# Side-chain replacements in a nanobody against V-set and immunoglobulin domain-containing protein 4

The target, V-set and immunoglobulin domain-containing protein 4: GSTGSRPILEVPESVTGPWRGDVNLPCTYDPLQGYTQVLVRWLVQRGSDPVTIFLRDSSGDHIQQAQYQGRLHVSHRVPGDVSLQLSTLEMDDRSHYTCEVTWQTPDGNQVVRDRITELRVQK

The starting nanobody, numbered sequentially along its chain: QVQLVESGGGLVQAGGSLRLSCAASGFTVSKAMLYWYRQAPGKEREWVAAIFRTGNHTEYADSVKGRFTISRDNAKNTVYLQMNSLKPEDTAVYYCYVIDPDLYWGQGTQVTVSA

Modelled complex:
């Protein structure tokens, strides 16, 4: 499975943050020589469908959903860390969050990995 | 409970050296991703150095390459930042930061480099 193939994404199974407080959703990997990070997505489960909330590509960082504007940041310029910081938690933020990373390999191919964390919000 | 306690900060003249220590408890440093960050007055916290879970792979911010070295001592469960050829612009509070699997910060240690 994908958990045995490098690069390996590491995320916690769940995190809990305080209502109206801040929380981190960790997402990390050990960098592999020759593998260049080219795309990062964070997605949130909305009913049956995942919805992209954050995209990092060659043009920069993009917050894709209005309800996250000003509250969502992803670690930048730190090797192996693409963790999401979410501030001012709302009860509607409770969901499953997917961290997805794409690397360019040394031979010109791409590798994609994703992992899921449940976010709980505690009043 | 994961705990990180930094020490070794102080006042040093430019060109001098300091070694910072980050004593860890509640997890094993040999299998963790550990970072040093720093925050100068009025500036955002910035990444300085990283040591990764596998092997002795390390990475450094461009501003410190060749001057700073991150290492770990598994017997003491401690991470170090050896800082050589210090410059006034290295003046900051230095923080140890671990990801295992949650994110944890130390309290910080002040480094002041005088001209």
């Amino acid at each position: 499975g994908s958990t045995g193939s490098r690069p390996i994404l590491e995320v916690p199974e769940s995190v809990t943050g305080p209502w109206r407080g801040d929380v981190n959703l960790p997402c990390t990997y050990d960098p592999l020589q020759g593998y260049t990070q080219v795309l990062v997505r964070w997605l949130v489960q909305r009913g049956s469908d995942p919805v992209t909330i954050f995209l990092r590509d060659s043009s920069g960082d993009h917050i894709q959903q209005a309800q996250y504007q000003g509250r969502l940041h992803v670690s930048h310029r730190v090797p192996g860390d693409v963790s999401l910081q979410l501030s001012t938690l709302e009860m509607d933020d409770r969901s499953h969050y997917t961290c997805e990373v794409t690397w360019q390999t040394p031979d010109g191919n791409q590798v994609v990995r994703d992992r899921i964390t449940e976010l709980r919000v505690q009043k | 409970q994961v705990q990180l306690v930094e020490s070794g900060g102080g006042l040093v003249q430019a060109g001098g050296s300091l070694r910072l220590s980050c004593a860890a408890s509640g997890f094993t440093v040999s299998k963790a991703m550990l970072y040093w960050y720093r925050q100068a007055p009025g500036k955002e916290r910035e990444w300085v150095a990283a040591i990764f879970r596998t092997g002795n792979h390390t990475e450094y911010a461009d501003s410190v390459k060749g001057r700073f070295t991150i290492s770990r001592d598994n017997a003491k469960n401690t991470v170090y930042l050896q800082m050589n050829s210090l410059k006034p612009e290295d003046t900051a509070v230095y923080y140890c930061y671990v990801i295992d699997p949650d994110l944890y910060w130390g309290q910080g240690t002040q480094v002041t480099v005088s001209a």

All structures and outcomes described here were computed, and none was measured.

Step 1. Replacing the nanobody's phenylalanine 52 with valine, in CDR2, was predicted to weaken binding greatly. Phe52 had rested against the target's loop residues Asp30, Pro31 and Pro79, whereas the variant could not be placed with confidence. Aromatic rings pack well against prolines, and valine was probably too short to bridge these two. The starting design remained the current lead.

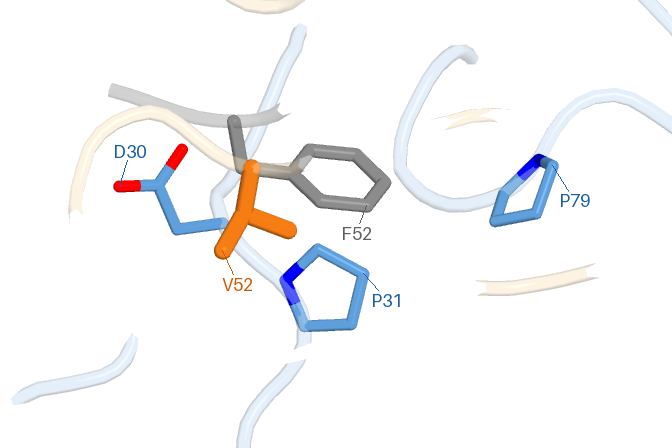
Phenylalanine 52 to valine near the target's Asp30, Pro31 and Pro79, with the old side chain gray, the new one orange and target residues blue. Here and below, any dashes link polar atoms that lie close in one sampled model; the text counts only contacts that most of the models share.

Step 2. Tyrosine 35 to histidine, arginine 53 to serine and leucine 103 to isoleucine were together expected to hurt badly. Tyr35, in CDR1, had touched the target's Val78 and hydrogen-bonded to its Pro79 backbone. Arg53, in CDR2, had engaged the target's Glu10, Thr28 and Asp30, while Leu103, in CDR3, lay against its Asn24 and Pro26. No reliable complex emerged, and the blame could not be divided. The set was dropped.

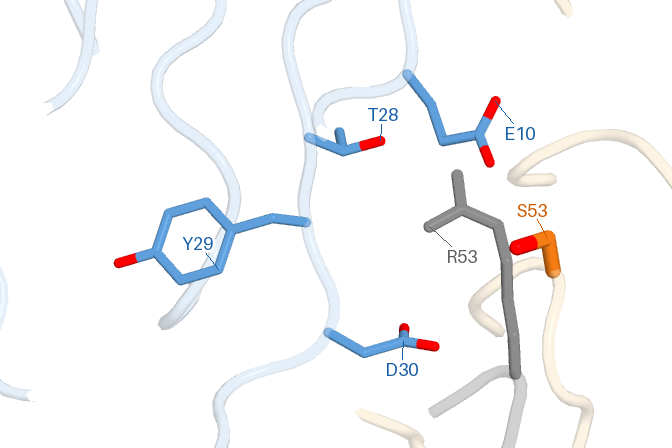
Arginine 53 to serine, with the target's Glu10, Thr28, Tyr29 and Asp30.

Step 3. With arginine 53 to histidine alone, the nanobody was predicted to bind far more weakly, so arginine stayed. Arg53 had formed a salt bridge and a backbone hydrogen bond with the target's Asp30, hydrogen-bonded to Thr28 and leaned on Glu10. The variant's position was uncertain. Histidine, shorter and mostly neutral, presumably could not serve this acidic patch as well.

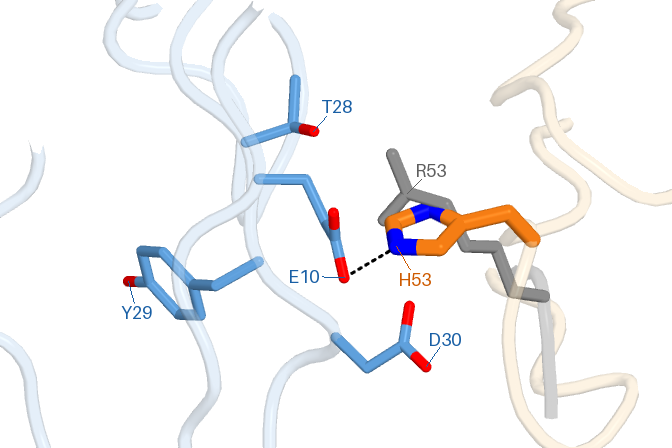
Arginine 53 to histidine beside the target's Glu10, Thr28 and Asp30.

Step 4. Isoleucine 99 to arginine, in CDR3, was expected to do considerable harm and was discarded. Ile99 had fitted against the target's Thr28 and Asp81, and the variant had no dependable binding arrangement. Although arginine can pair with aspartate, this spot may have lacked room for a long, charged side chain.

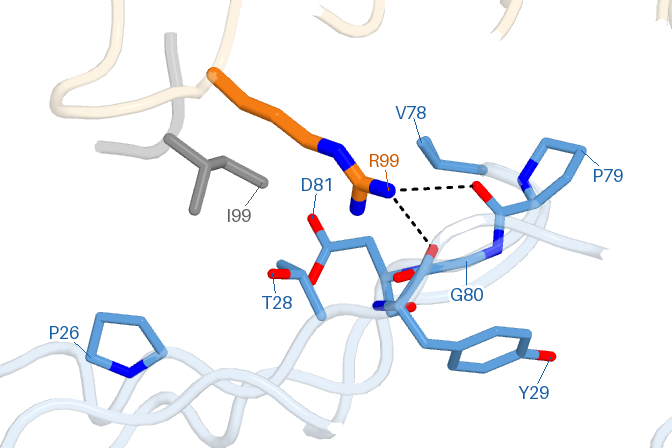
Isoleucine 99 to arginine among target residues including Pro26, Thr28 and Asp81.

Step 5. Phenylalanine 52 to arginine was predicted to bind much more weakly and was set aside. The model could not settle on a complex. A positive charge near the target's Asp30 might look attractive, but it apparently did not compensate for removing the ring from Pro31 and Pro79.

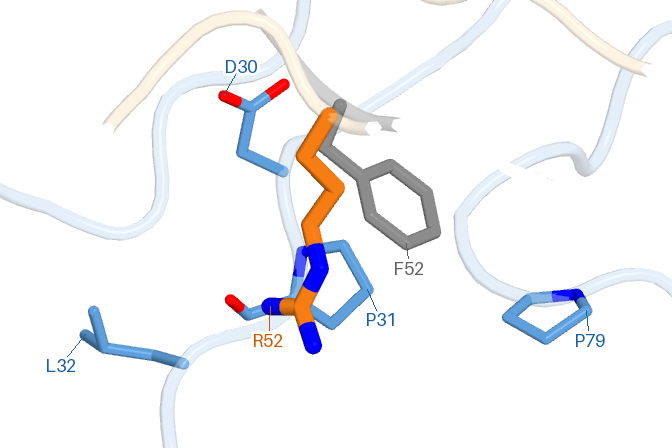
Phenylalanine 52 to arginine, overlaid on the earlier design's pose near the target's Asp30, Pro31, Leu32 and Pro79.

Step 6. Changing phenylalanine 52 to methionine was expected to hurt severely, and the current lead stood. Methionine is hydrophobic and similar in bulk, yet its variant had no trustworthy placement. The target's Pro31 and Pro79 seemed to need a flat, rigid partner more than a flexible chain.

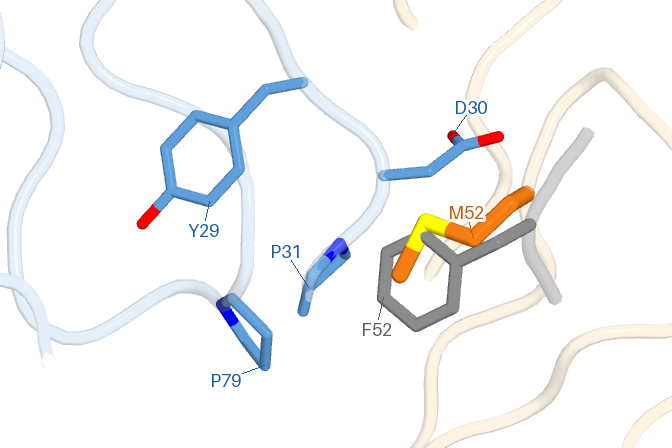
Phenylalanine 52 to methionine, with the target's Tyr29, Asp30, Pro31 and Pro79.

Step 7. Tyrosine 35 to arginine, glutamate 59 to threonine and leucine 103 to tyrosine were jointly predicted to bind far more weakly. The original residues had met the target at Val78 and Pro79 (Tyr35), at Pro79 (Glu59, in CDR2), and at Asn24 and Pro26 (Leu103). With three sites altered and no clear complex to inspect, this step could not single out a cause. None was carried forward.

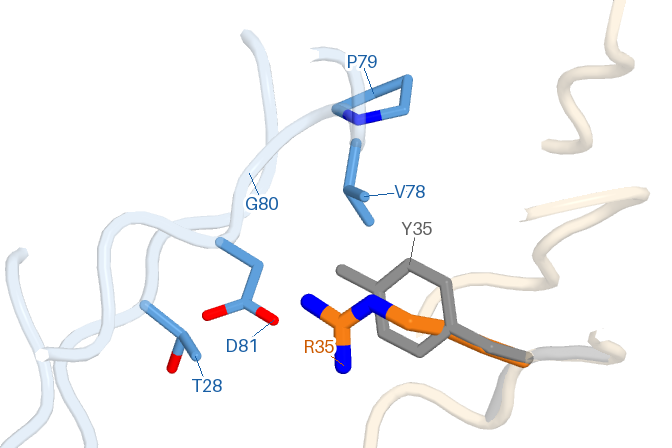
Tyrosine 35 to arginine, superimposed on the earlier design's pose beside the target's Val78, Pro79, Gly80 and Asp81.

Step 8. Threonine 54 to serine, in CDR2, left predicted binding about the same. Like threonine, serine hydrogen-bonded to the target's Asp30 through both its backbone and its side chain. Both residues carry a hydroxyl, so threonine's extra methyl group appeared to add little. The current lead kept threonine.

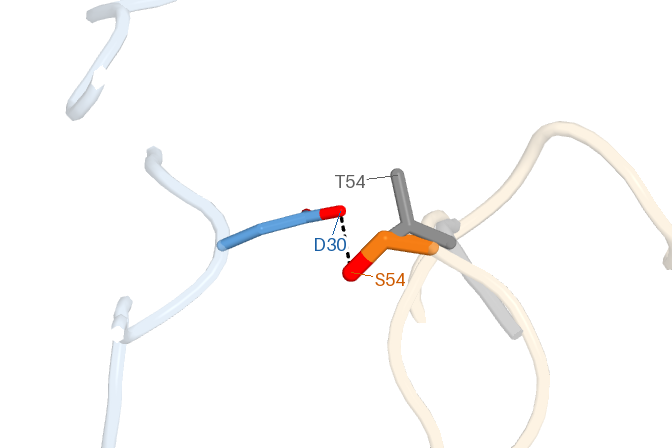
Threonine 54 to serine next to the target's Asp30.

Step 9. With leucine 103 to tyrosine alone, the nanobody was predicted to bind more tightly, and this became the current lead. Tyr103 preserved the packing against the target's Asn24 and Pro26 and added a hydrogen bond to the backbone of Asn24, a strand residue. That bond plausibly outweighed the loss of contact between the nanobody's Ile99 and the target's Asp81. A useful replacement had thus been hidden among its companions in step 7.

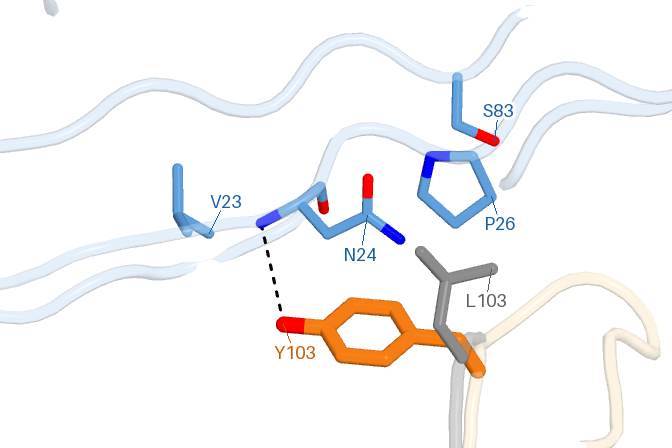
Leucine 103 to tyrosine, with the target's Val23, Asn24, Pro26 and Ser83.

Step 10. Tyrosine 97 to phenylalanine, at the base of CDR3, was expected to hurt and was not kept. Tyr97 had hydrogen-bonded to the target's Asn24, but phenylalanine, lacking the hydroxyl, made no lasting contact. The nanobody's Tyr103 traded its Asn24 backbone bond for bonds to the target's Ser75 and Asp81, and Ile99 regained Asp81. Meanwhile, the nanobody's Trp47 and Pro101 lost touch with the target's Val78 and Pro12, respectively. One hydroxyl seemed to help position much of the interface.

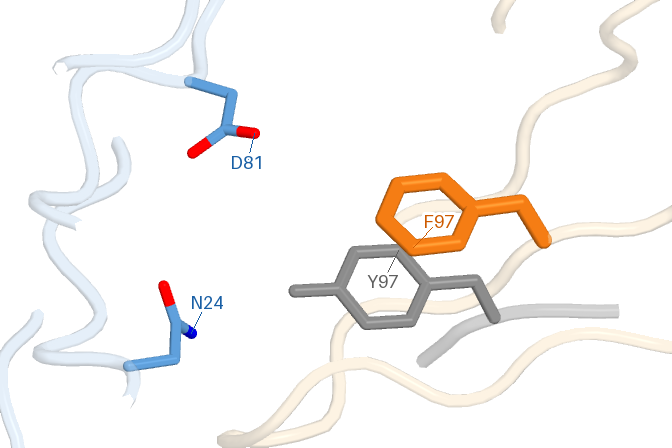
Tyrosine 97 to phenylalanine near the target's Asn24 and Asp81.

Step 11. Methionine 33 to glutamate, in CDR1, was predicted to weaken binding sharply, so methionine stayed. Met33 had lain against the target's Thr28, and the variant found no convincing fit. Burying a charge at this packing site, close to the target's acidic Asp30, was probably costly.

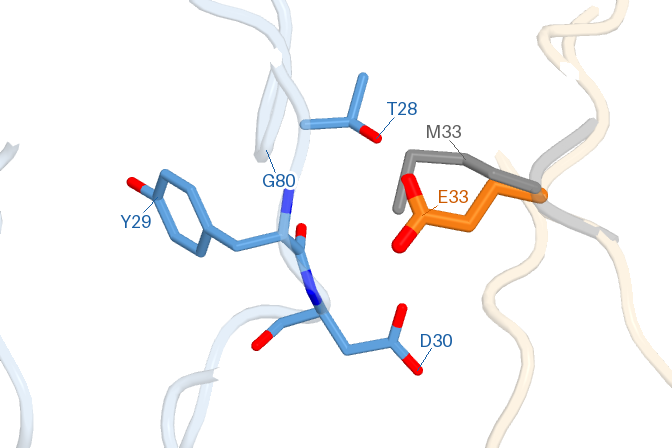
Methionine 33 to glutamate, laid onto the earlier design's pose with the target's Thr28, Tyr29, Asp30 and Gly80.

Step 12. Methionine 33 to leucine, phenylalanine 52 to isoleucine and tyrosine 103 to tryptophan were together expected to hurt greatly and were rejected. The old side chains had contacted the target's Thr28, its Pro31 and Pro79, and its Asn24 and Pro26, respectively. The new complex was too uncertain to interpret. Earlier steps made the loss of Phe52 a suspect, although none of these replacements was isolated.

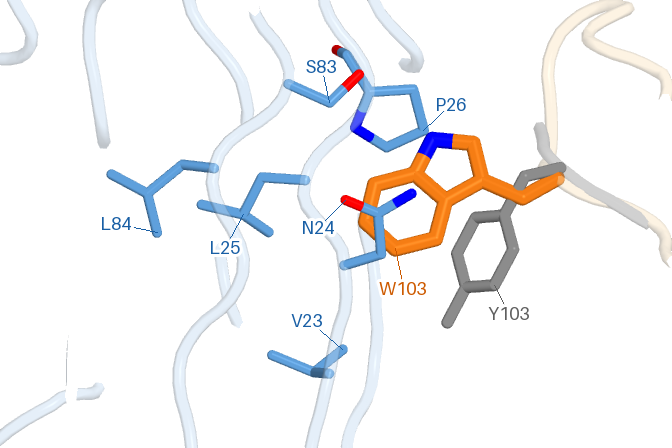
Tyrosine 103 to tryptophan, overlaid on the earlier design's pose near the target's Asn24, Pro26 and Ser83.

Step 13. Phenylalanine 52 to tryptophan was predicted to bind far more weakly, leaving the current lead unchanged. Tryptophan offered an aromatic face to the target's Pro31 and Pro79, but no credible complex resulted. Its double ring may have been too large, suggesting that this site selected for size as well as flatness.

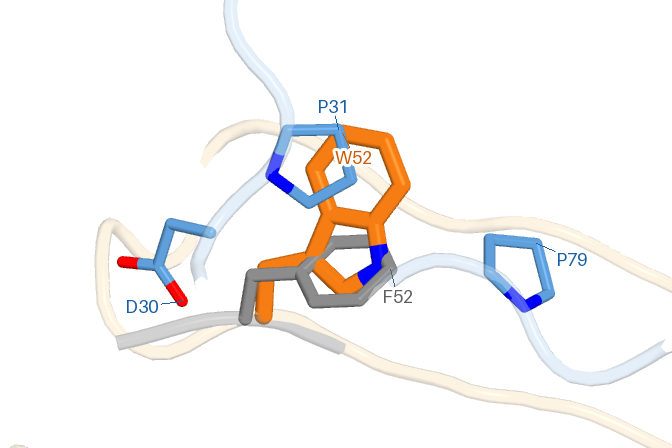
Phenylalanine 52 to tryptophan beside the target's Asp30, Pro31 and Pro79.

Step 14. On its own, tyrosine 35 to arginine was expected to hurt badly, and tyrosine was retained. Tyr35 had combined packing on the target's Val78 with a hydrogen bond to the Pro79 backbone, whereas the variant could not be positioned reliably. Arginine can donate hydrogen bonds, but its charge probably suited this nonpolar stretch poorly. This replacement might have been enough to explain step 7.

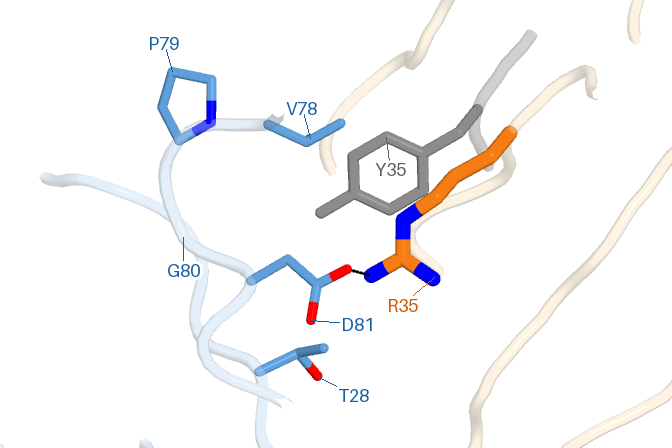
Tyrosine 35 to arginine, with the target's Thr28, Val78, Pro79, Gly80 and Asp81.

Step 15. Arginine 53 to asparagine gave a nanobody predicted to bind much more weakly, and it was dropped. Its placement on the target was unresolved. Asparagine is polar, but it cannot form the salt bridge to the target's Asp30 and probably lacked the reach to engage Thr28 and Glu10 as well.

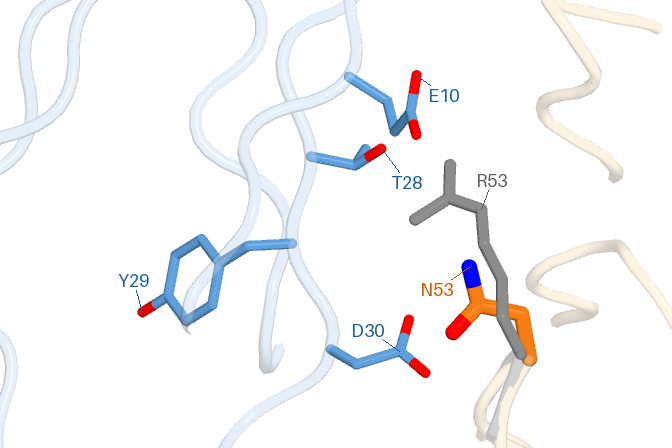
Arginine 53 to asparagine, superimposed on the earlier design's pose near the target's Glu10, Thr28 and Asp30.

Step 16. Replacing arginine 53 with tyrosine was expected to be very damaging, so Arg53 remained. No well-defined complex was obtained. Tyrosine supplied bulk and a hydroxyl, but no positive charge for the target's Asp30 and Glu10. That shortcoming, shared with serine, asparagine and largely histidine, was the simplest explanation for the pattern here.

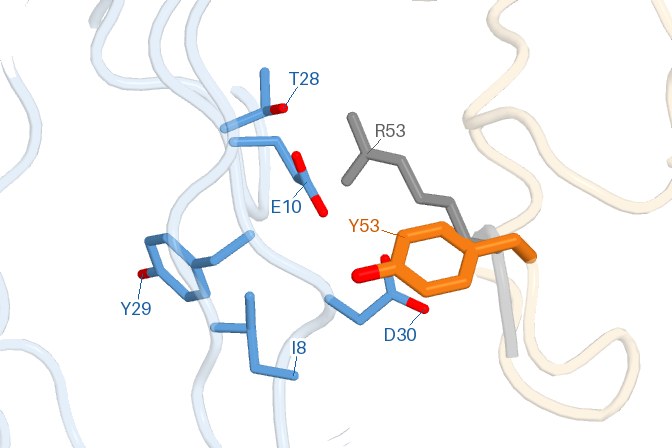
Arginine 53 to tyrosine, laid onto the earlier design's pose with the target's Ile8, Glu10, Thr28 and Asp30.

Step 17. Proline 101 to aspartate, in CDR3, was predicted to bind more tightly and joined Tyr103 in the current lead. Both the old and the new residue touched the target's Pro12, so the contacts did not explain the gain. Removing proline's backbone constraint may have let the loop settle differently.

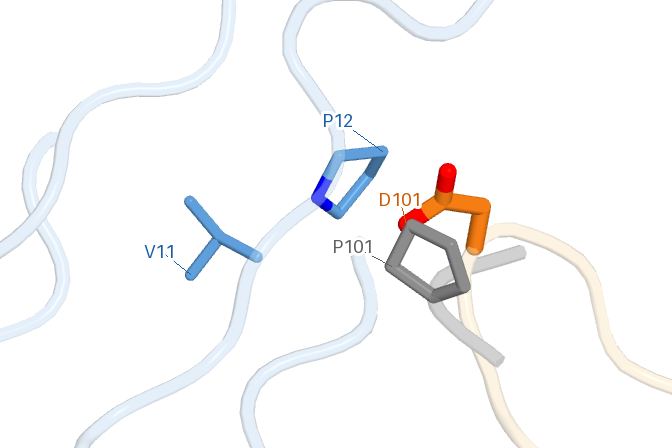
Proline 101 to aspartate next to the target's Val11 and Pro12.

Step 18. Methionine 33 to arginine, aspartate 101 to threonine and tyrosine 103 to aspartate were together expected to hurt heavily. In the current lead, Met33 touched the target's Thr28, Tyr29 and Gly80, Asp101 touched its Pro12, and Tyr103 packed on and hydrogen-bonded to its Asn24. The variant's binding arrangement was unclear. Putting charges at two packing sites may have been responsible, but the effects could not be separated, and the set was discarded.

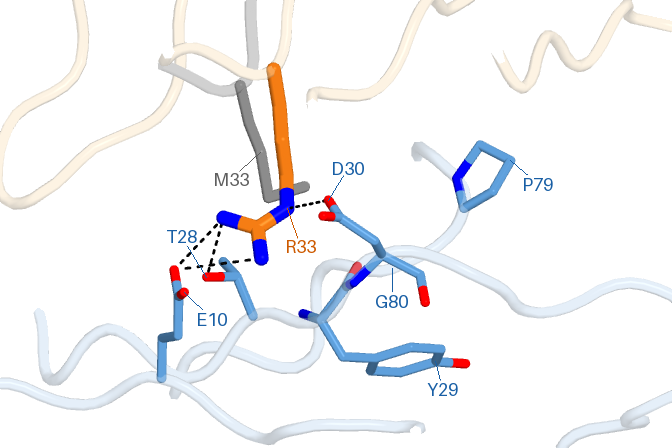
Methionine 33 to arginine among target residues including Thr28, Tyr29, Asp30 and Gly80.

Step 19. Threonine 54 to tyrosine, aspartate 100 to glycine and tyrosine 103 to leucine were together predicted to bind more tightly, and all entered the current lead. Tyr54 kept the backbone hydrogen bond to the target's Asp30, packed against that residue, and used its longer side chain to hydrogen-bond to Glu10. Gly100, in CDR3, only grazed the target's Pro26, as aspartate had. Leu103 gave up the Asn24 backbone bond but lay against the target's Asn24, Pro26, Ser83 and Gln85. Elsewhere, the nanobody's Tyr97 and Ile99 gained contacts with the target's Asp81, and Glu59 with Pro31, while Ile99 left Pro26 and Asp101 left Pro12. No single replacement could be credited, but Tyr103 was evidently dispensable in this setting.

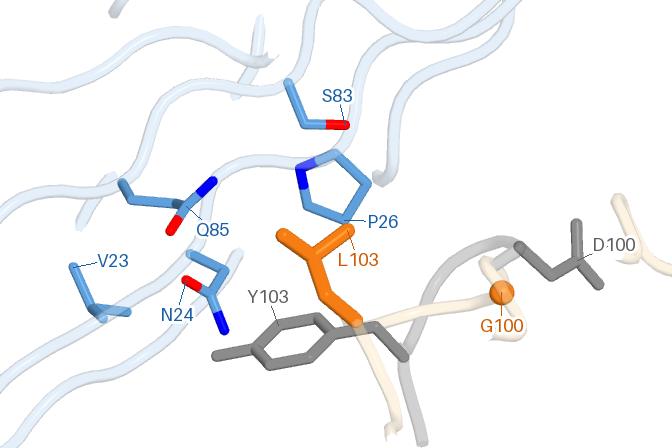
Tyrosine 103 to leucine and aspartate 100 to glycine, with the target's Val23, Asn24, Pro26, Ser83 and Gln85.

The best design overall came from step 19. It carried Tyr54, Gly100 and Asp101, with position 103 back at its original leucine. Its interface was modelled with confidence, and it was predicted to bind far more tightly than the starting nanobody.

Its sequence: QVQLVESGGGLVQAGGSLRLSCAASGFTVSKAMLYWYRQAPGKEREWVAAIFRYGNHTEYADSVKGRFTISRDNAKNTVYLQMNSLKPEDTAVYYCYVIGDDLYWGQGTQVTVSA

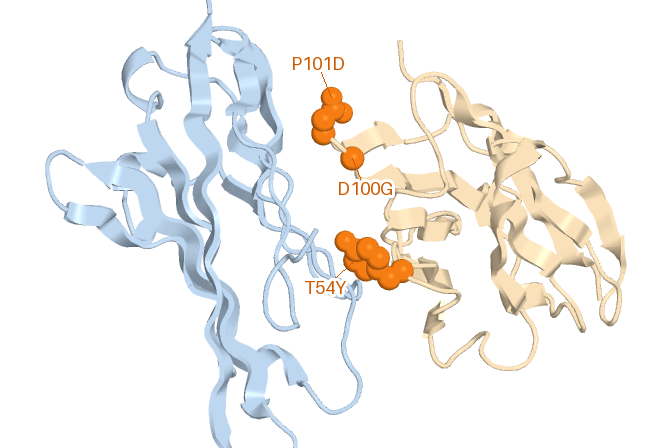
The whole final complex, with the target pale blue, the nanobody pale orange and the side chains that differ from the start as orange spheres.

The predictions favored a binder that preserved a core of contacts with the target's loops. At position 53 they favored arginine, whose long, positive side chain ended up forming salt bridges with both Glu10 and Asp30 of the target. At 52 they favored phenylalanine against the target's Pro31 and Pro79, and at 35 tyrosine against its Val78 and the Pro79 backbone. The nanobody's hydrophobic Met33 and Ile99 suited the surface around the target's Thr28, and Tyr97 appeared to need its hydroxyl. The framework residues Tyr37 and Trp47 also covered the target's Val78 but were never varied.

There was more freedom elsewhere on the nanobody. Position 54 accepted threonine, serine or, alongside other replacements, tyrosine, each hydrogen-bonding through its backbone to the target's Asp30. Position 103 accepted leucine or tyrosine against the target's Asn24 and Pro26, and aspartate was preferred to proline at 101. The predictions argued against removing the charge at 53, changing the ring at 52, or putting charged side chains at 33, 35 and 99, even with acidic target residues nearby.